Side-chain replacements in a nanobody directed at a single-stranded DNA-binding protein

The target is a single-stranded DNA-binding protein from Clostridiaceae, possibly one domain of the full protein. The binder is a nanobody, numbered here sequentially along its chain and not by an antibody convention. All structures and outcomes below come from a structural model, so they are plausible predictions that no experiment has verified.

Target sequence: MNKVTLIGRLTKDADLVDLNDPERKGVTFTLAVDKRHKNINGEREADFIPIIHFTNHYDSLIKYLLKGRLIAISGRISVYSKDQQDGTRKYYTSVVADEIKFLESRKETAI

Starting nanobody sequence: QVQLVESGGGLVQPGRSLRLSCAASGYSIEYYLSAWYRQAPGKQRELVASIVGEDDPHYADSVKGRFTISRDNGKNTVYLQMNSLKPEDTAVYYCNVNLDKYWGQGTQVTVSS

The two are predicted to dock like this:
Amino acid sequence: MNKVTLIGRLTKDADLVDLNDPERKGVTFTLAVDKRHKNINGEREADFIPIIHFTNHYDSLIKYLLKGRLIAISGRISVYSKDQQDGTRKYYTSVVADEIKFLESRKETAI
Amino acid sequence: QVQLVESGGGLVQPGRSLRLSCAASGYSIEYYLSAWYRQAPGKQRELVASIVGEDDPHYADSVKGRFTISRDNGKNTVYLQMNSLKPEDTAVYYCNVNLDKYWGQGTQVTVSS
């Protein structure tokens, strides 16, 4: 079983997915998720979790996935690896989101 | 069972108005992106308007100033007010909630003399 549920805020505006695969469209962003416990200095830190969400609605969705937006996502952990020049292997972890909930309303400036 | 049911389509003369409704059942729309899409014969489906929460809505350029998307979470319903209708607005209009997940069956809007 591979299931993840996260609540956090976007660290910056989302980007369109660019995988050189015309069948894979969507958005990508980093979610700041507060750690449960403060560090030794009494400061709250965050985990910065890379998120990918594949959708045909990427054009409408990206307009609402702005820096600081509070969302909930559900999905799964995805890991890929690359061989390095020194003969070691590096692992890259992201979350593939299946669902996005917008937990907080934000007013937009009318133009 | 989740259903999105569109209503309010029909045949109207240019310059007139229609209001589309999309009633959701079996699923709360409150926290999800809501949208209206349309598809004219022989064309690809296109986004008309979208809304989430209390954010300002987003509109396609071809409908800005004429169409207004809104929703009523208490009635679990999404609306599209279409004013100053043109023949180019003729299409099947689809309600959509939660991105790729839930779609209505579509309602025909025809604008013709």
């Amino acid at each position: 079983m591979n299931k993840v549920t996260l609540i956090g805020r976007l660290t910056k505006d989302a980007d369109l997915v660019d995988l050189n695969d015309p069948e894979r469209k969507g958005v990508t962003f980093t979610l700041a998720v507060d750690k449960r416990h403060k560090n030794i200095n009494g400061e709250r830190e965050a985990d910065f979790i890379p998120i990918i969400h594949f959708t045909n609605h990427y054009d409408s969705l990206i307009k609402y996935l702005l820096k600081g937006r509070l969302i909930a996502i559900s999905g799964r952990i995805s890991v890929y690896s690359k061989d390095q020049q020194d003969g070691t292997r590096k692992y890259y972890t992201s979350v593939v989101a299946d669902e996005i909930k917008f937990l907080e309303s934000r007013k937009e400036t009318a133009i | 069972q989740v259903q999105l049911v569109e209503s309010g389509g029909g045949l109207v003369q240019p310059g007139r108005s229609l209001r589309l409704s999309c009633a959701a059942s079996g699923y709360s729309i409150e926290y999800y992106l809501s949208a209206w899409y349309r598809q004219a014969p022989g064309k690809q489906r296109e986004l008309v308007a979208s809304i989430v929460g209390e954010d300002d809505p987003h509109y396609a350029d071809s409908v800005k100033g004429r169409f207004t998307i809104s929703r009523d979470n208490g009635k679990n319903t999404v609306y599209l007010q279409m004013n100053s209708l043109k023949p180019e607005d003729t299409a099947v209009y689809y309600c959509n909630v939660n991105l790729d997940k839930y779609w209505g069956q579509g309602t025909q809007v025809t604008v013709s003399s």

The site on the target combines helical residues, including Ser60, Leu61, Lys63 and Tyr64, with a strand running from Glu99 to Phe102 and a loop containing Thr55, Asn56 and His57. In the starting design, the nanobody's first binding loop, CDR1, lies along the strand and reaches the helix. CDR2 gathers around target Tyr64, while CDR3 and nearby framework residues meet target His57. Each mutant is made from the running best and compared with it, and replacements always refer to the binder.

1. The mutant Asp56Glu, in CDR2, is expected to bind about as well as the starting design. The aspartate only grazes target Tyr64 and Thr109, and the glutamate only grazes Tyr64. Lengthening the side chain while keeping its charge creates no substantial contact, and the starting design remains the running best.

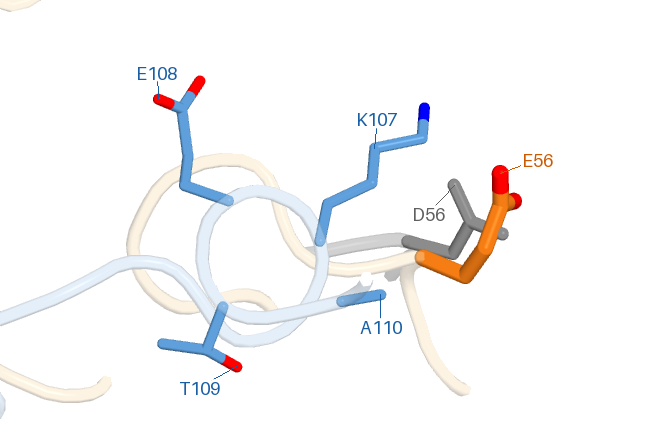
Asp56Glu is shown near target Lys107, Glu108, Thr109 and Ala110, with the old side chain in gray, the new one in orange and target residues in blue. Only one of the repeated predictions is pictured each time, with dashes for its possible hydrogen bonds; the text goes by what most predictions agree on, which may be fewer bonds.

2. Tyr31Asn, in CDR1, leaves predicted binding essentially unchanged. Both residues rest against target Lys101 and form a main-chain hydrogen bond with Phe102, and the asparagine adds a bond to the Phe102 backbone. Elsewhere, binder Lys101 gains a salt bridge to target Glu99, while binder Tyr37 and Leu99 lose interactions with His57. The aromatic ring appears dispensable, perhaps because the main-chain pairing does not require it. The replacement is not kept.

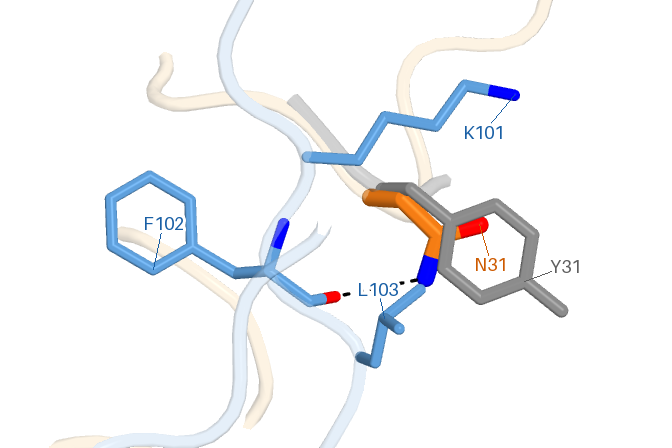
Tyr31Asn is shown beside target Lys101, Phe102 and Leu103.

3. With Leu33Ile in CDR1, the nanobody is expected to be a stronger binder. Leucine lies against target Ser60 and Tyr64, whereas isoleucine contacts Leu61, Tyr64 and Phe102. The two side chains are isomers, so the benefit probably comes from shape: branching nearer the backbone brings the residue against a more hydrophobic patch. Although binder His58 loses a backbone hydrogen bond to Tyr64, this mutant becomes the running best.

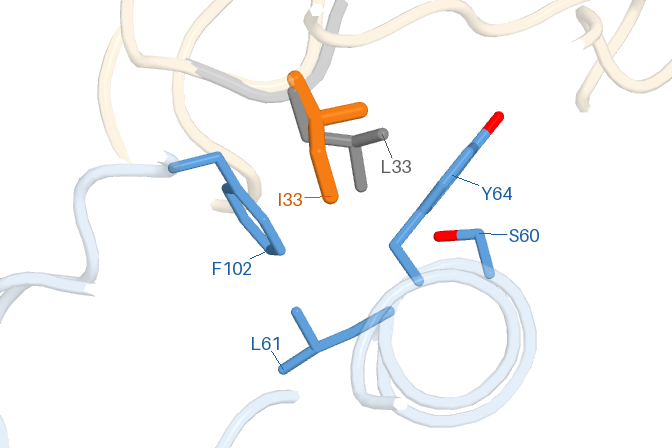
Leu33Ile is shown with target Ser60, Leu61, Tyr64 and Phe102.

4. Tyr32Phe, also in CDR1, gives a predicted gain. Removing the hydroxyl sacrifices a hydrogen bond to target Glu99, but the ring still lies across Glu99, Ile100 and Lys101. A polar group must shed water on entering an interface, and this hydrogen bond may not repay that cost. Phe32 joins Ile33 in the running best.

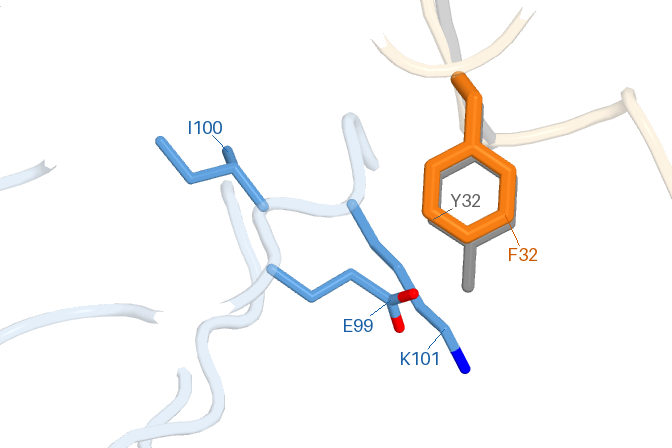
Tyr32Phe is shown against target Glu99, Ile100 and Lys101.

5. Combining Ile51Tyr in CDR2 with Leu99Glu in CDR3 produces a predicted loss. Position 51 makes only marginal contact with target Tyr64 in either form. At position 99, the glutamate retains leucine's contacts with target His57 and Leu61 and adds hydrogen bonds to His53 and Thr55, while binder Asp100 loses its hold on Thr55. A charge beside Leu61 may be costly, and the adjacent acids may compete for Thr55, but the effect of Tyr51 cannot be separated. Neither replacement is retained.

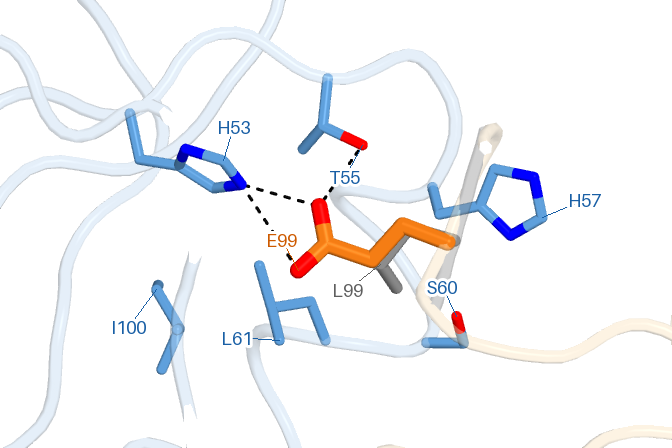
Leu99Glu is shown among target His53, Thr55, His57, Ser60, Leu61 and Ile100.

6. For His58Ile, in CDR2, the prediction is no appreciable change. Isoleucine rests on target Lys63 and Tyr64 just as histidine does, which suggests that an aliphatic side chain covers this surface as well as an imidazole ring. The running best keeps His58.

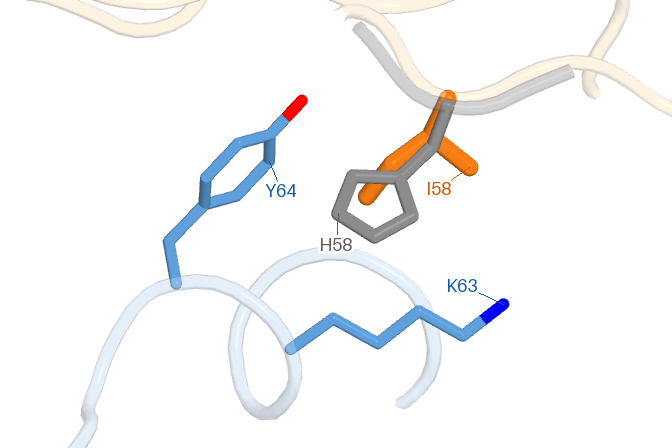
His58Ile is shown next to target Lys63 and Tyr64.

7. The mutant carrying Phe32Tyr in CDR1 and Leu99Gly in CDR3 is expected to be a weaker binder. Tyrosine restores the hydrogen bond to target Glu99, but thereby reverses the favorable replacement of mutant 4. Glycine, lacking a side chain, gives up Leu61 and scarcely reaches His57. New contacts from binder Ile33 to target Ser60, and from framework Tyr37 and Leu47 to target Asp59, do not compensate. Either replacement could contribute to the loss, and both are discarded.

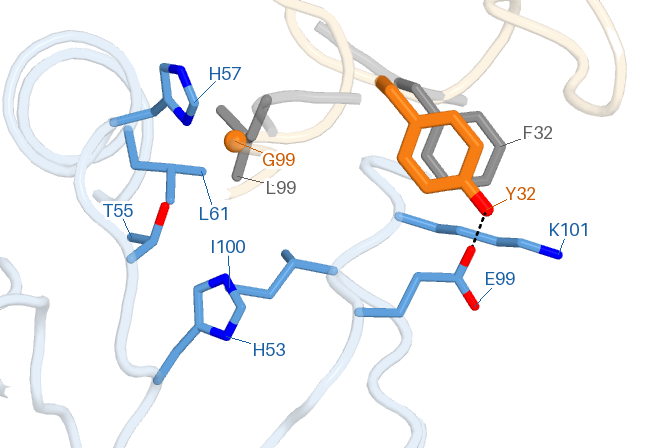
Phe32Tyr and Leu99Gly are shown with target His53, Thr55, His57, Leu61, Glu99, Ile100 and Lys101.

8. A large predicted loss follows Asp100His in CDR3. The aspartate hydrogen-bonds to target Thr55, His57 and the backbone of Asn56, whereas histidine merely leans on His57. Neighboring binder Leu99 also stops packing against His57. A compact carboxylate can accept hydrogen bonds from several directions, and the bulkier ring apparently cannot reproduce that arrangement. Asp100 stays.

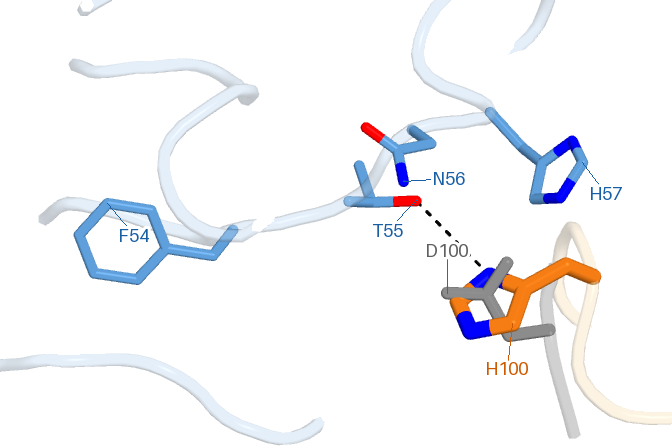
Asp100His is shown beside target Phe54, Thr55, Asn56 and His57.

9. Val52Glu, in CDR2, is predicted to be neutral. The glutamate preserves valine's packing on target Tyr64 and Phe102 and forms a salt bridge with Arg69. However, binder Asp55 loses its own bridge to Arg69 and its contact with Tyr64, while binder Asp56 and His58 gain interactions with that tyrosine. The contacts seem to be redistributed with no net benefit, and the running best is unchanged.

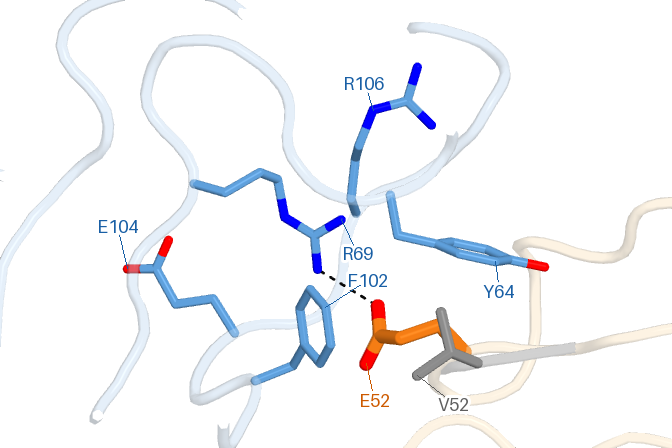
Val52Glu is shown with target Tyr64, Arg69, Phe102, Glu104 and Arg106.

10. Tyr27Trp in CDR1 together with Asp100Tyr in CDR3 is expected to make a much weaker binder. The model cannot place this mutant reliably on the target, so its contacts cannot be described. Beforehand, Tyr27 lies only at the fringe of target Glu99, whereas Asp100 is bonded to the loop from Thr55 to His57. Given mutant 8, loss of the aspartate is the likelier cause, although the tryptophan may contribute. The pair is rejected.

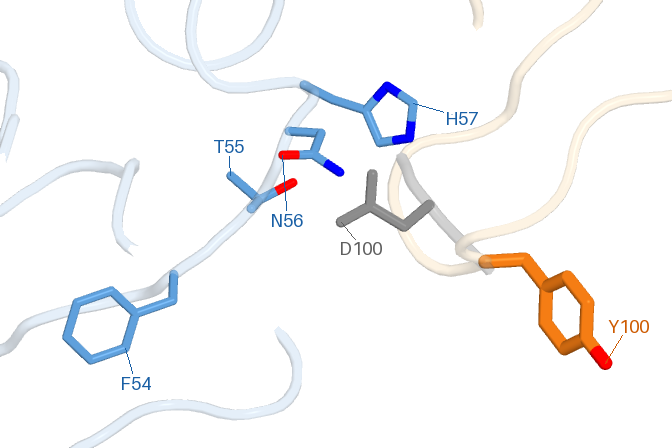
Asp100Tyr is shown with target Phe54, Thr55, Asn56 and His57.

11. Pairing Val52Phe in CDR2 with Leu99Trp in CDR3 brings neither a predicted gain nor a loss. Phenylalanine adds target Arg69 to valine's contacts. Tryptophan keeps His57 and Leu61, extends to target Thr55, Ile100 and Phe102, and hydrogen-bonds to His53, while the framework gains contacts with target Asp59. Against this, binder Tyr31 loses its packing on Lys101 and its main-chain bond to Phe102, and binder Phe32 leaves Glu99. The added bulk may win surface at the expense of CDR1, and neither replacement is carried forward.

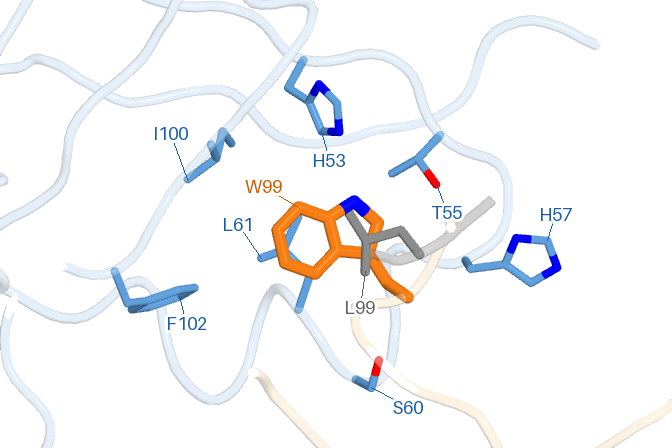
Leu99Trp is shown among target His53, Thr55, His57, Ser60, Leu61, Ile100 and Phe102.

12. The CDR2 mutant with Pro57Thr and His58Ile is expected to be a stronger binder. Position 57 hardly meets target Tyr64 before or after, and position 58 keeps Lys63 and Tyr64. The differences lie nearby: binder Asp56 takes over the Arg69 salt bridge and Tyr64 packing from Asp55, and adds a backbone hydrogen bond to Tyr64. Binder Ile33 loses contact with Leu61. Since His58Ile alone is neutral, the gain appears to require Pro57Thr, by itself or in combination, perhaps because removing proline's ring lets the loop settle differently. Both replacements enter the running best.

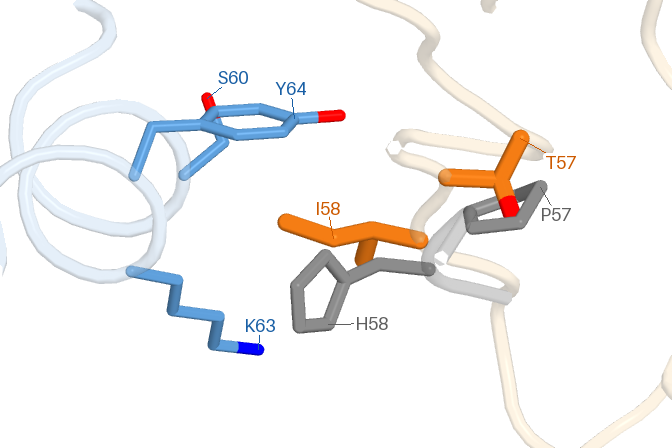
Pro57Thr and His58Ile are shown near target Ser60, Lys63 and Tyr64.

13. Asn96Asp, at the base of CDR3, results in a large predicted loss. Both side chains only brush target His57, and the sole difference elsewhere is that binder Ile33 regains Leu61, so the contacts do not explain the outcome. One possibility is that a charge is poorly accommodated in this part of the nanobody. Asn96 is retained.

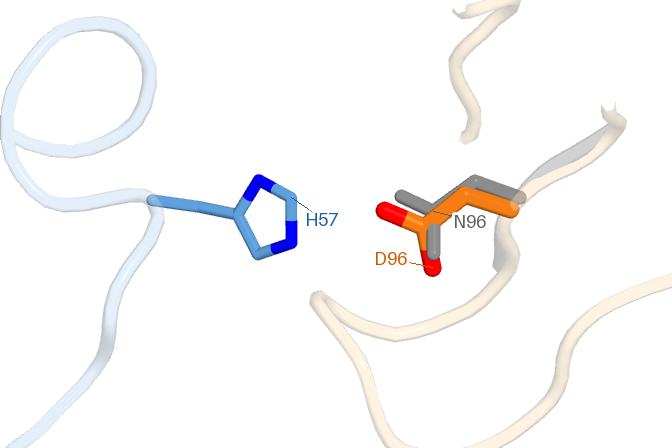
Asn96Asp is shown near target His57.

14. With Tyr31Asn in CDR1 and Asn98Asp in CDR3, a much weaker binder is expected. Asn31 behaves much as in mutant 2, though here it forgoes a tyrosine contact with target Leu103. At position 98, a hydrogen bond to target Glu99 gives way to a close approach of negative charges. Binder Leu99 also loses its backbone bond to His57, while Asp100 gains a bond there and Ile33 contacts Leu61. Because Tyr31Asn alone is neutral in the starting design, repulsion from Asp98 is the more probable cause. The running best stands.

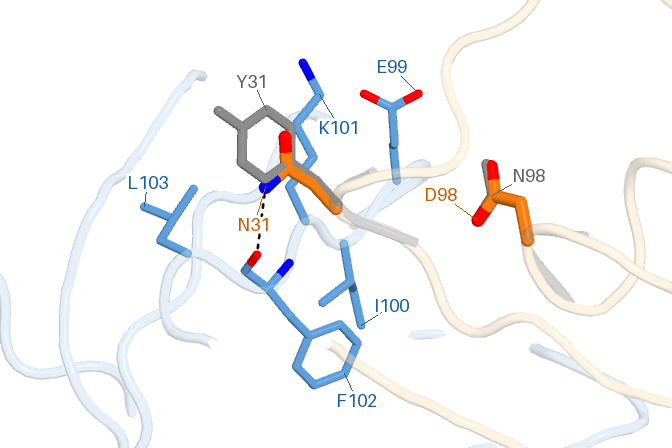
Tyr31Asn and Asn98Asp are shown along the target segment from Glu99 to Leu103.

15. Predicted binding stays level with Thr57Tyr in CDR2. Like threonine, tyrosine makes little contact with target Tyr64. Binder Asp56 loses its backbone bond to Tyr64 and Asp100 its packing on His57, without evident cost. Tolerance of such different side chains suggests that the gain in mutant 12 owes more to removing proline than to threonine itself. Thr57 remains.

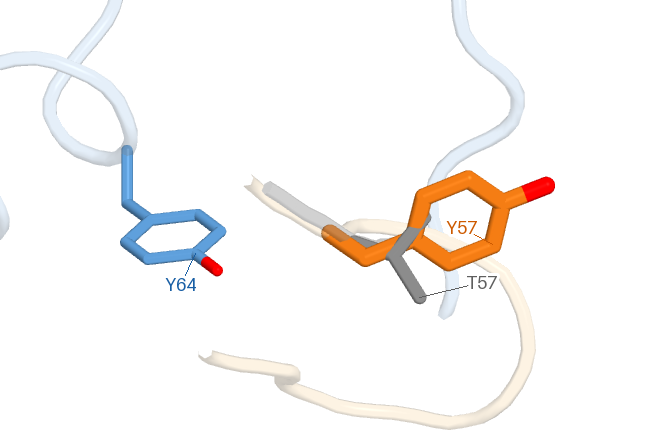
Thr57Tyr is shown near target Tyr64.

16. Ser50Lys, in CDR2, is expected to be a far weaker binder. Serine sits against target Tyr64 and hydrogen-bonds to it through both side chain and backbone, whereas the lysine mutant has no dependable modelled placement. A long, charged side chain probably cannot fit where the small hydroxyl does, and Ser50 is kept.

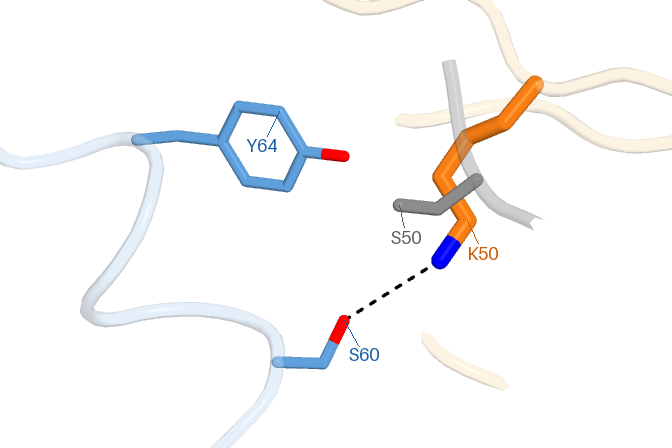
Ser50Lys is shown with target Ser60 and Tyr64.

17. The CDR2 replacement Ile58Asp leads to a predicted loss. Aspartate forms a salt bridge with target Lys63 and a backbone bond to Tyr64, but no longer packs on that tyrosine. Binder Ile51 and Asp56 also lose their backbone bonds to Tyr64, while Ile33 and Asp55 pick up target Leu61 and Lys107, respectively. The salt bridge seems a poor exchange for the coverage of Tyr64 that both histidine and isoleucine provide, and the replacement is dropped.

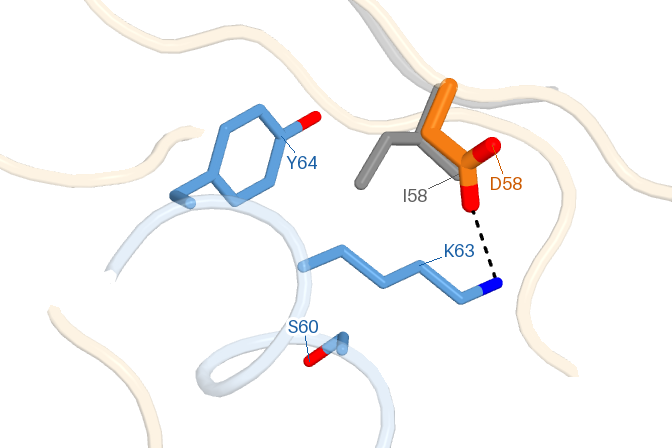
Ile58Asp is shown beside target Ser60, Lys63 and Tyr64.

The best design overall is mutant 12, which carries Tyr32Phe, Leu33Ile, Pro57Thr and His58Ile. It is expected to be a much stronger binder than the starting nanobody, and its interface is modelled with confidence.

Final nanobody sequence: QVQLVESGGGLVQPGRSLRLSCAASGYSIEYFISAWYRQAPGKQRELVASIVGEDDTIYADSVKGRFTISRDNGKNTVYLQMNSLKPEDTAVYYCNVNLDKYWGQGTQVTVSS

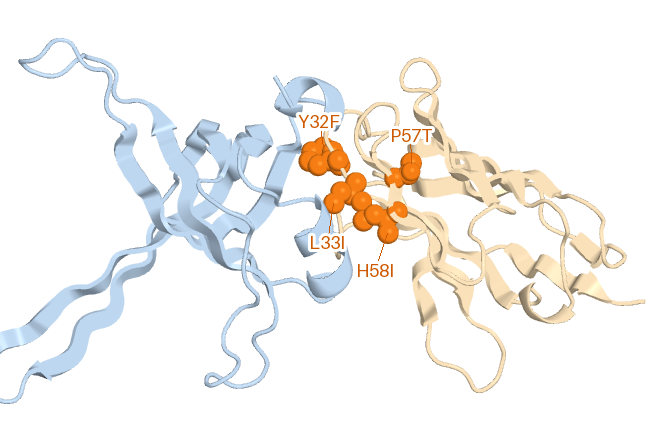
The final complex is shown with the target in pale blue, the binder in pale orange and the side chains that differ from the start as orange spheres.

Taken together, the predictions favor a binder that surrounds target Tyr64 and fits closely against the neighboring strand and loop. At Tyr64, they favor a small serine at binder position 50, isoleucine over leucine at 33, and a side chain at 58 that covers the tyrosine, such as isoleucine or histidine. Position 57 seems better without proline, and in the final model binder Asp56 pairs with target Arg69 and Arg106. Along the strand, phenylalanine is preferred to tyrosine at binder position 32, and neutral Asn98 suits target Glu99. At the loop, binder Asp100 supplies hydrogen bonds, with framework Tyr37 and Trp103 resting on target His57. A hydrophobic residue at binder position 99 appears suitable, although no mutant tests that position alone, while positions 31 and 52 tolerate some variety.

The predictions disfavor lysine at binder position 50, rings in place of Asp100, and aspartate at 58, at 96 and probably at 98. An added hydrogen bond or salt bridge is no guarantee of a predicted gain on this target, particularly when it displaces an existing contact or costs packing against Tyr64.